# Mutations in an antibody Fv modelled against a YCII-related protein

The starting design was an antibody Fv that sat across a loop and the adjoining strand of its target, a YCII-related domain-containing protein from Brevifollis gellanilyticus. All structures and outcomes here were computed, and none was measured in a laboratory.

Target sequence: MTHEIQIGVKGRILEGDEAGHFILVQNDEENTGGFLILTASDEEMIEGHDAWVEDYKQLEAYFDESHWKIDWRNRTAATS

Starting design: VH: QVQLVQSGAEVKKPGASVKVSCKASGYTITNRFISWVRQAPGQGLEWMGVINPFGLTRYAQKLQGRVTMTTDTSTSTAYMELRSLRSDDTAVYYCARFGTKEDTVWGQGTTVTVSS VL: DIQMTQSPSSLSASVGDRVTITCRASEDISKSLSWYQQKPGKAPKLLIYAASKLKTGVPSRFSGSGSGTDFTLTISSLQPEDFATYYCQQLYKYTTFGQGTKLEIK

Folding the sequences together gives this model.
Amino acid sequence: MTHEIQIGVKGRILEGDEAGHFILVQNDEENTGGFLILTASDEEMIEGHDAWVEDYKQLEAYFDESHWKIDWRNRTAATS
Amino acid sequence: QVQLVQSGAEVKKPGASVKVSCKASGYTITNRFISWVRQAPGQGLEWMGVINPFGLTRYAQKLQGRVTMTTDTSTSTAYMELRSLRSDDTAVYYCARFGTKEDTVWGQGTTVTVSS
Amino acid sequence: DIQMTQSPSSLSASVGDRVTITCRASEDISKSLSWYQQKPGKAPKLLIYAASKLKTGVPSRFSGSGSGTDFTLTISSLQPEDFATYYCQQLYKYTTFGQGTKLEIK
């Protein structure tokens, strides 16, 4: 399944694991060599977790395994 | 392999402060969530608080006003400072990175003893 | 705050026994639950993540089940090295731990 993953854009998890939580995917190649997947229960992402994947293919697999449907568009901050 | 290596044991008197360090090896710590958990002798695990990738913190309510968590990106080190120590703060203090999959990492623990 | 309640608080069992430890969340946490084993003087060791997924290298006699509010850790045939304290941890909202279950040799 193809995901429209918006790197560097905060989203809201509508369906799947952690539904109702916020998500932010960061390209972290220069620090960890891969991608960081941040999820949190609060909008400021203080109460959350991170996961790491080594490349975009693994990132897509992570989304598939999580069964995620994400709302990437914030009506006031859609400027990525 | 990612490891969290903590500073050594501390003995303190009531009213003092303690600052425990937690150094990540294998990559930088400042892009992750770092939690602190303590365990008094014979007791369970008590979550103390978290610092997020952006330097924002949330502390357990009972510790508000006495605890500060920070990170230093240049040394890949997280810090937890607990002030106004009491005898019931005697515990092993852990830093940890909690993942949602199998990638959770704990530090080895730092024993802090608070005695008169 | 999501409260995690473990049962029992302590348990005596013999090598070869099947044991079950339960953990109840005060609200729906989906499958955001981990199980840990802790031996004296050591940091907790992850056994199970996502309620039922076994961490690589953990023996298959350990299993987890549940979703929502009720979760179970099962050890199908106890070994001498399994005598320890076990904790559940929710990772849905903040993180909180159950109070622990001490598993002792009978």
């Amino acid at each position: 399944m193809t995901h429209e993953i918006q790197i560097g854009v905060k989203g809201r998890i509508l369906e799947g694991d952690e539904a109702g939580h916020f998500i932010l995917v960061q390209n972290d190649e220069e620090n960890t060599g891969g991608f960081l997947i941040l999820t949190a229960s609060d909008e400021e992402m203080i109460e959350g977790h991170d996961a790491w994947v080594e490349d975009y293919k693994q990132l897509e697999a992570y989304f598939d395994e999580s069964h995620w449907k994400i709302d990437w568009r914030n009506r006031t901050a859609a400027t990525s | 392999q990612v490891q969290l290596v903590q500073s050594g044991a501390e003995v303190k008197k009531p009213g003092a402060s303690v600052k425990v360090s937690c150094k990540a090896s294998g990559y930088t710590i400042t892009n992750r969530f770092i939690s602190w958990v303590r365990q008094a002798p014979g007791q369970g695990l008590e979550w103390m608080g978290v610092i997020n990738p952006f330097g924002l913190t949330r502390y357990a309510q009972k510790l508000q006003g006495r605890v500060t968590m920070t990170t230093d990106t240049s040394t890949s080190t997280a810090y937890m400072e607990l002030r106004s120590l009491r005898s019931d703060d005697t515990a092993v203090y852990y830093c940890a990175r909690f993942g949602t999959k199998e990638d959770t990492v704990w530090g080895q623990g730092t024993t802090v003893t608070v005695s008169s | 705050d999501i409260q995690m309640t473990q049962s029992p608080s302590s348990l005596s069992a013999s090598v070869g026994d099947r044991v079950t430890i339960t953990c109840r969340a005060s609200e729906d946490i989906s499958k955001s639950l981990s199980w840990y084993q802790q031996k004296p003087g050591k940091a907790p060791k992850l056994l199970i993540y996502a309620a039922s997924k076994l961490k690589t290298g953990v023996p298959s006699r350990f299993s987890g089940s549940g979703s929502g509010t009720d979760f179970t850790l099962t050890i199908s045939s106890l070994q001498p090295e399994d005598f320890a304290t076990y904790y559940c941890q929710q990772l849905y909202k903040y993180t909180t731990f159950g109070q622990g279950t001490k598993l002792e040799i009978k």

Residues are numbered sequentially along each chain, not by an antibody numbering scheme. Heavy-chain F33 lay against target L38 and the stretch from M45 to D50, while heavy-chain N52 held the backbone of target E44 and M45. Heavy-chain R32 and R97 paired with target D50, and light-chain CDR-L3 met target H21, E47 and H49.

## 1. Heavy-chain F33Q and light-chain Y92T

Heavy-chain F33Q with light-chain Y92T scored far below the starting design, and no reliable pose emerged. F33 had packed on target L38, M45, I46 and G48–D50, while Y92 had rested on target H21. Two aromatic rings were removed together, so this mutant alone could not apportion the loss.

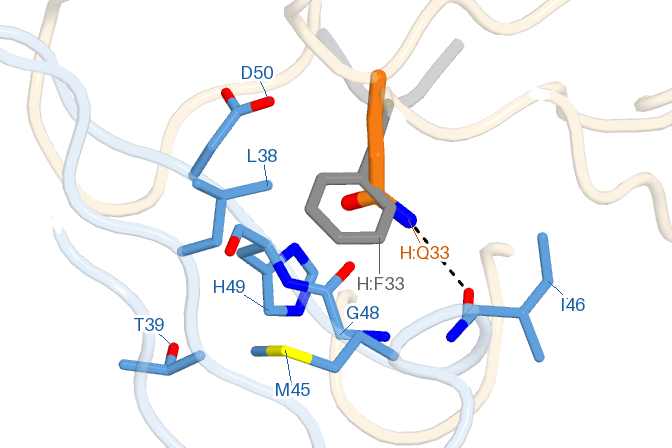
Heavy-chain F33Q is shown near target L38, M45, I46 and G48–D50, with the old side chain gray, the new one orange and target residues blue. Here and below, any dashes link polar atoms that lie close in one sampled model; a bond that most other predictions lack is treated as absent in the text.

## 2. Heavy-chain N31Y

Heavy-chain N31Y left the modelled interaction about as strong as at the start. The CDR-H1 asparagine had hydrogen-bonded to target D28 and touched target L36. Tyrosine leaned instead on the target's own N31, in a helix, an apparently even exchange.

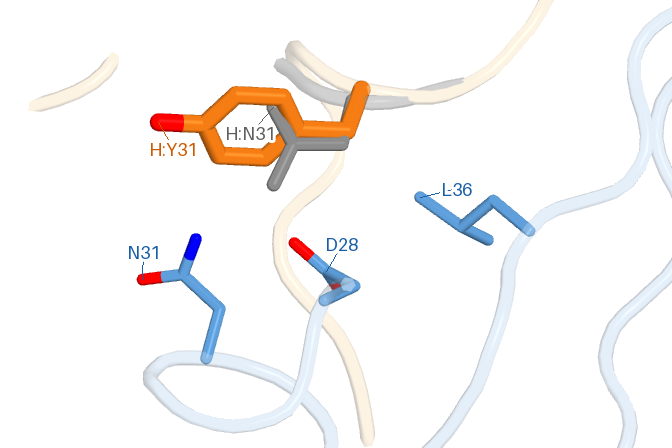
Heavy-chain N31Y is shown with target D28, N31 and L36.

## 3. Heavy-chain N52T and D103Y

Combining heavy-chain N52T and D103Y brought a large predicted loss. In CDR-H2, threonine still touched target I46 but lacked the asparagine's hydrogen bonds to the backbone of target E44 and M45. D103 had only grazed target D50–W52, and tyrosine made no lasting contact. New packing by heavy-chain F54 on target L38 and M45 did not compensate. The missing bonds were a plausible cause, although neither mutation was tried alone.

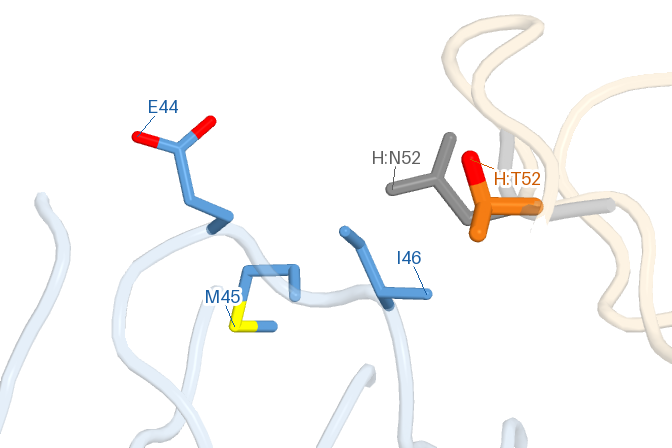
Heavy-chain N52T is shown with target E44, M45 and I46.

## 4. Heavy-chain R97E

The heavy-chain R97E mutant scored about level with the starting design. In CDR-H3, arginine had formed a salt bridge with target D50 and bonded to its backbone. Glutamate put a like charge beside D50, which would ordinarily be unfavorable, so the contacts did not explain the tolerance.

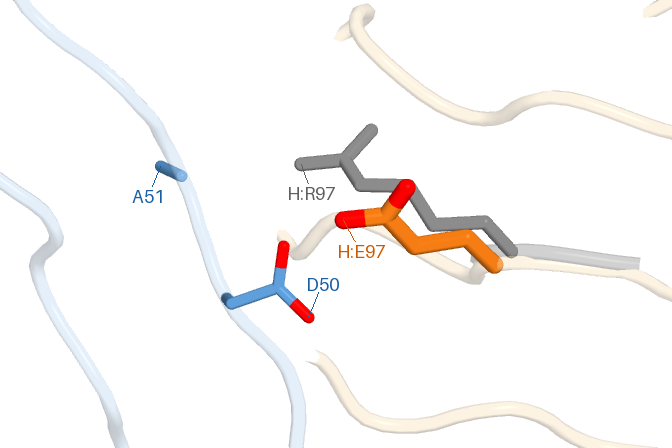
Heavy-chain R97E is shown with target D50 and A51.

## 5. Light-chain K93E

Light-chain K93E produced no clear predicted gain or loss. In CDR-L3, glutamate packed on target S41, which lysine had merely brushed. Heavy-chain F33 and light-chain Y94 gained contacts with target E47, while heavy-chain V50 left target I46. Charge seemed to matter little at this peripheral position.

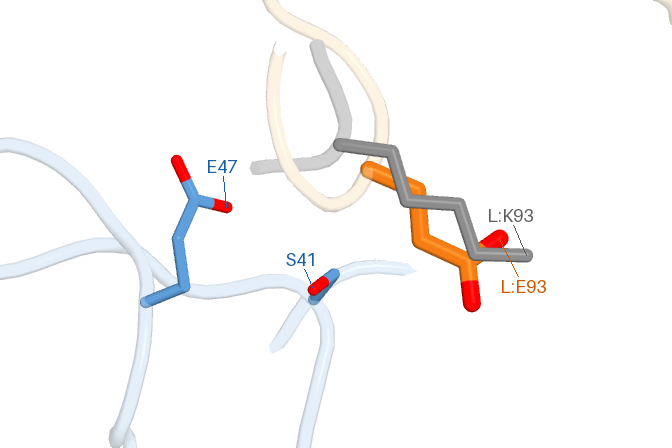
Light-chain K93E is shown with target S41 and E47.

## 6. Heavy-chain R97P

With heavy-chain R97P, the modelled interaction was essentially unchanged. Proline gave up both bonds to target D50 and had no persistent target contact. Elsewhere, the hold on target E44 and I46 loosened, while light-chain K53 paired with target D17. Together with R97E, this suggested that the arginine was dispensable.

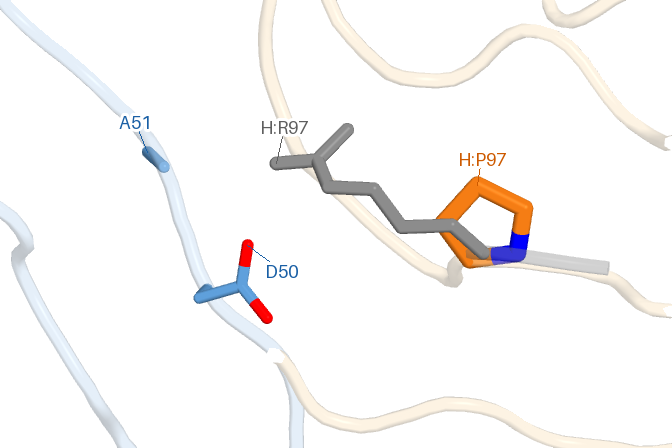
Heavy-chain R97P is shown with target D50 and A51.

## 7. Heavy-chain F33L

Heavy-chain F33L scored far below the starting design and could not be placed confidently on the target. Leucine is hydrophobic, but lacks the broad, flat face with which phenylalanine had spanned target L38, M45 and G48–D50. Hydrophobicity alone appeared insufficient at this CDR-H1 position.

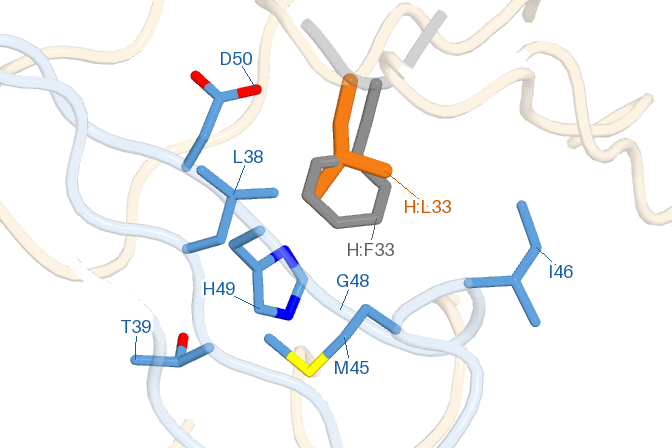
Heavy-chain F33L is shown with target L38, T39, M45, I46 and G48–D50.

## 8. Heavy-chain N52K

A large predicted loss followed heavy-chain N52K, with no dependable pose. Asparagine's short amide had bonded to the backbone of target E44 and M45. A long, flexible lysine probably could not reproduce that geometry, even though its charge complemented the acidic loop.

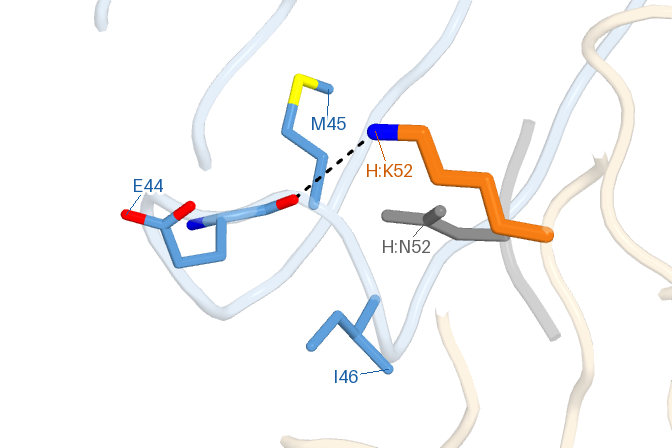
Heavy-chain N52K is shown with target E44, M45 and I46.

## 9. Heavy-chain F33Q

On its own, heavy-chain F33Q scored far below the starting design, again without a settled pose. It was therefore enough to produce a loss like the first mutant's, leaving the effect of light-chain Y92T unknown. A polar amide was presumably a poor substitute for a ring against target L38 and M45.

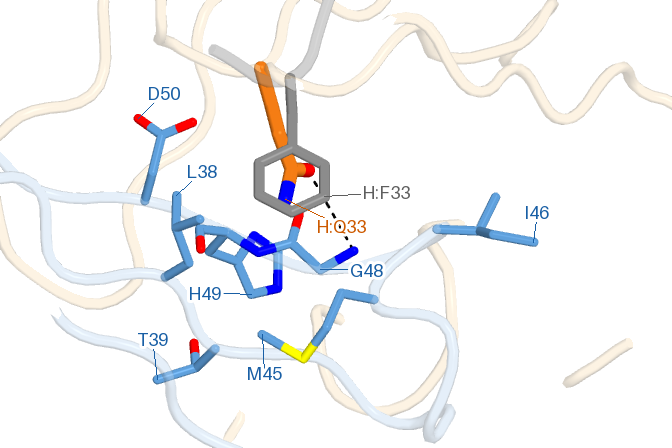
Heavy-chain F33Q is shown with target L38, T39, M45, I46 and G48–D50.

## 10. Heavy-chain F33M

The modelled interaction became much weaker with heavy-chain F33M. Methionine kept the packing on target G48–D50 and the backbone bond to D50, but not the contacts with L38, M45 and I46. Heavy-chain N52 also stopped packing on target M45, and heavy-chain R97 released target D50. The slender side chain seemed to cover only part of the ring's site.

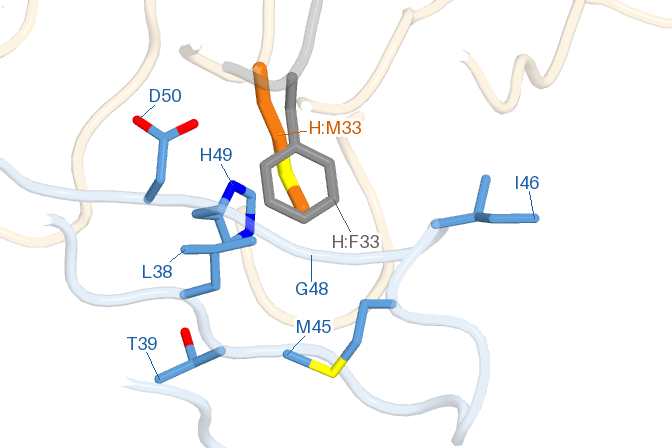
Heavy-chain F33M is shown with target L38, T39, M45, I46 and G48–D50.

## 11. Heavy-chain N31S

Heavy-chain N31S scored much like the starting design. The smaller serine scarcely reached target D28 and L36, suggesting that the asparagine's hydrogen bond and packing there had contributed little.

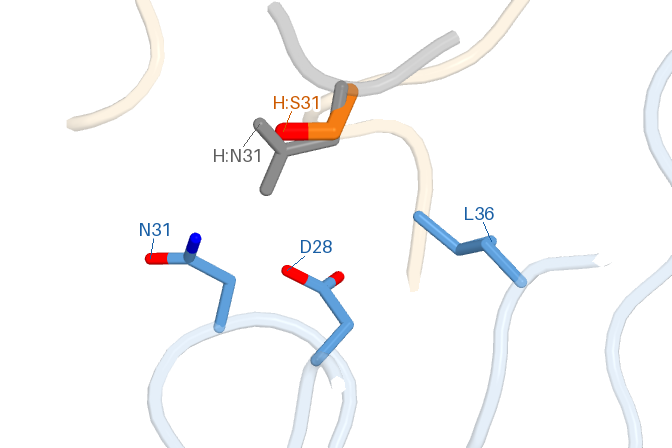
Heavy-chain N31S is shown with target D28, N31 and L36.

## 12. Heavy-chain N52D

Heavy-chain N52D caused a large predicted loss and left the pose uncertain. Aspartate matches asparagine in size but cannot donate hydrogen bonds to backbone carbonyls, the likely partners at target E44 and M45. Its charge may also have been unwelcome near target E44 and E47.

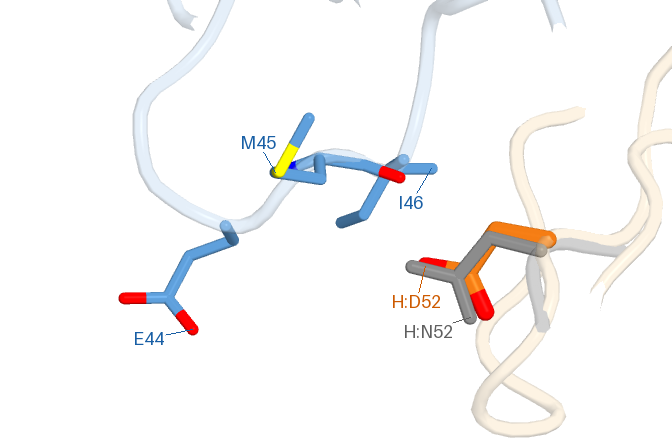
Heavy-chain N52D is shown with target E44, M45 and I46.

## 13. Heavy-chain N52Y

The heavy-chain N52Y mutant scored below the starting design, though less severely than the other mutants at this position. Tyrosine only skimmed target M45, losing the backbone bonds and the packing on target I46. Heavy-chain K101 gained a hydrogen bond to target S66, but the bulky ring apparently could not replace the amide's close fit.

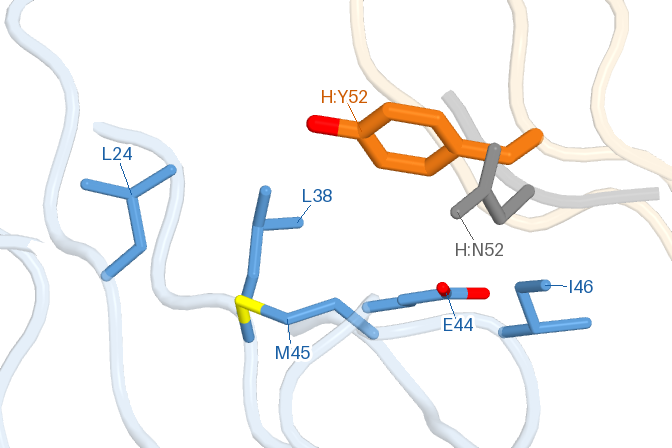
Heavy-chain N52Y is shown with target L24, L38, E44, M45 and I46.

## 14. Heavy-chain N31H

Heavy-chain N31H made no appreciable difference to the modelled interaction. Like tyrosine, histidine traded target D28 and L36 for packing on target N31. With both small and aromatic replacements tolerated, the position appeared permissive.

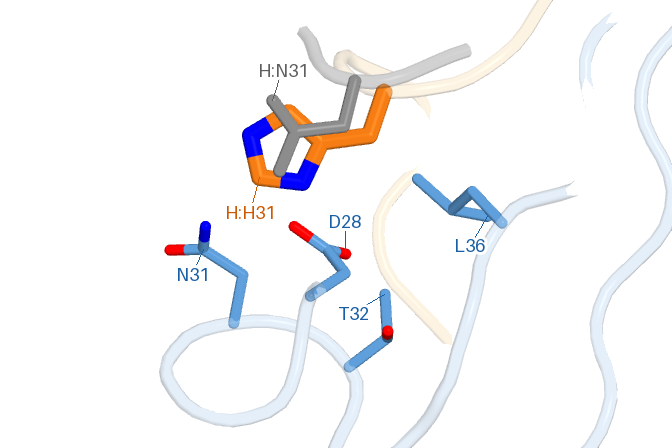
Heavy-chain N31H is shown with target D28, N31, T32 and L36.

## 15. Heavy-chain F33Y

Heavy-chain F33Y scored above the starting design and was carried forward as the best design so far. Tyrosine preserved the packing on target L38, M45, I46 and G48–D50, along with the backbone bond to D50. It added a hydrogen bond to the backbone of target M45. The predicted gain probably came from keeping the ring that glutamine, leucine and methionine lacked, while supplying a well-placed hydroxyl.

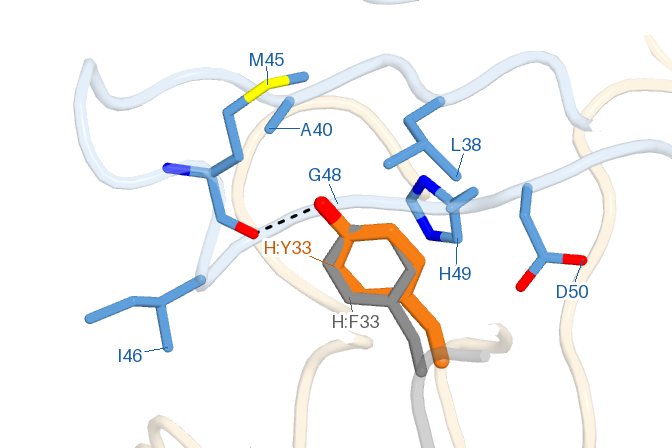
Heavy-chain F33Y is shown with target L38, A40, M45, I46 and G48–D50.

## 16. Heavy-chain F98T and T100H

Adding heavy-chain F98T and T100H to the F33Y design strengthened the modelled interaction, and both mutations were retained. In CDR-H3, position 98 stayed at the fringe of target H49 and D50. H100 packed on H49 as threonine had, and gained a backbone-to-backbone hydrogen bond with D50.

Heavy-chain T28 also bonded to target N31 and heavy-chain F54 reached target L24, while heavy-chain Y27 left target T32 and heavy-chain R97 lost its bonds to target D50. Closer pairing with the target strand may have helped, but neither mutation could be credited separately.

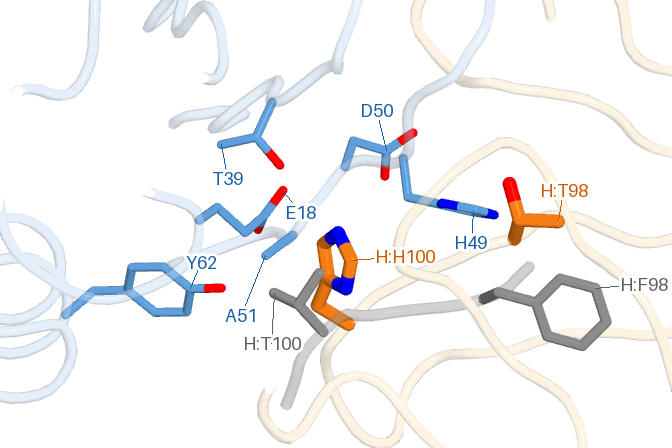
Heavy-chain F98T and T100H are shown with target E18, T39, H49, D50, A51 and Y62.

## 17. Light-chain S32Y

Light-chain S32Y gave a predicted gain over the best design so far, which carried heavy-chain F33Y, F98T and T100H, and it was kept. In CDR-L1, serine had hardly reached target E18, whereas tyrosine packed against it. The larger side chain probably extended the interface onto this target loop.

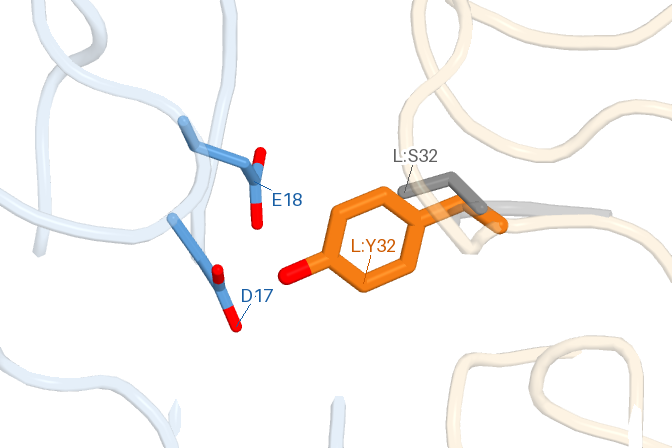
Light-chain S32Y is shown with target D17 and E18.

## The final design and what the target wants

The best design overall combined heavy-chain F33Y, F98T and T100H with light-chain S32Y. It scored far above the starting design, and its interface was predicted with confidence.

Final design: VH: QVQLVQSGAEVKKPGASVKVSCKASGYTITNRYISWVRQAPGQGLEWMGVINPFGLTRYAQKLQGRVTMTTDTSTSTAYMELRSLRSDDTAVYYCARTGHKEDTVWGQGTTVTVSS VL: DIQMTQSPSSLSASVGDRVTITCRASEDISKYLSWYQQKPGKAPKLLIYAASKLKTGVPSRFSGSGSGTDFTLTISSLQPEDFATYYCQQLYKYTTFGQGTKLEIK

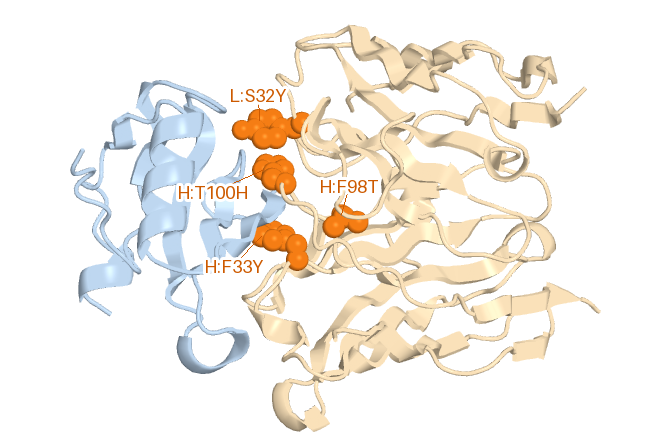
The whole final complex is shown with the target pale blue, the binder pale orange and side chains that differ from the start as orange spheres.

The predictions favored two heavy-chain anchors. Position 33 needed an aromatic ring across target L38, M45 and G48–D50, preferably tyrosine with its bond to the M45 backbone. Position 52 was best left as asparagine, bonded to the backbone of target E44 and M45. Around these anchors, the models preferred heavy-chain T98 and H100 together beside target H49 and D50, and light-chain Y32 against target E18.

Heavy-chain positions 31 and 97 and light-chain position 93 tolerated the replacements tried, without a predicted gain. The changes to avoid, on these predictions, were a non-aromatic side chain at heavy-chain position 33 and a charged or bulky replacement for heavy-chain N52.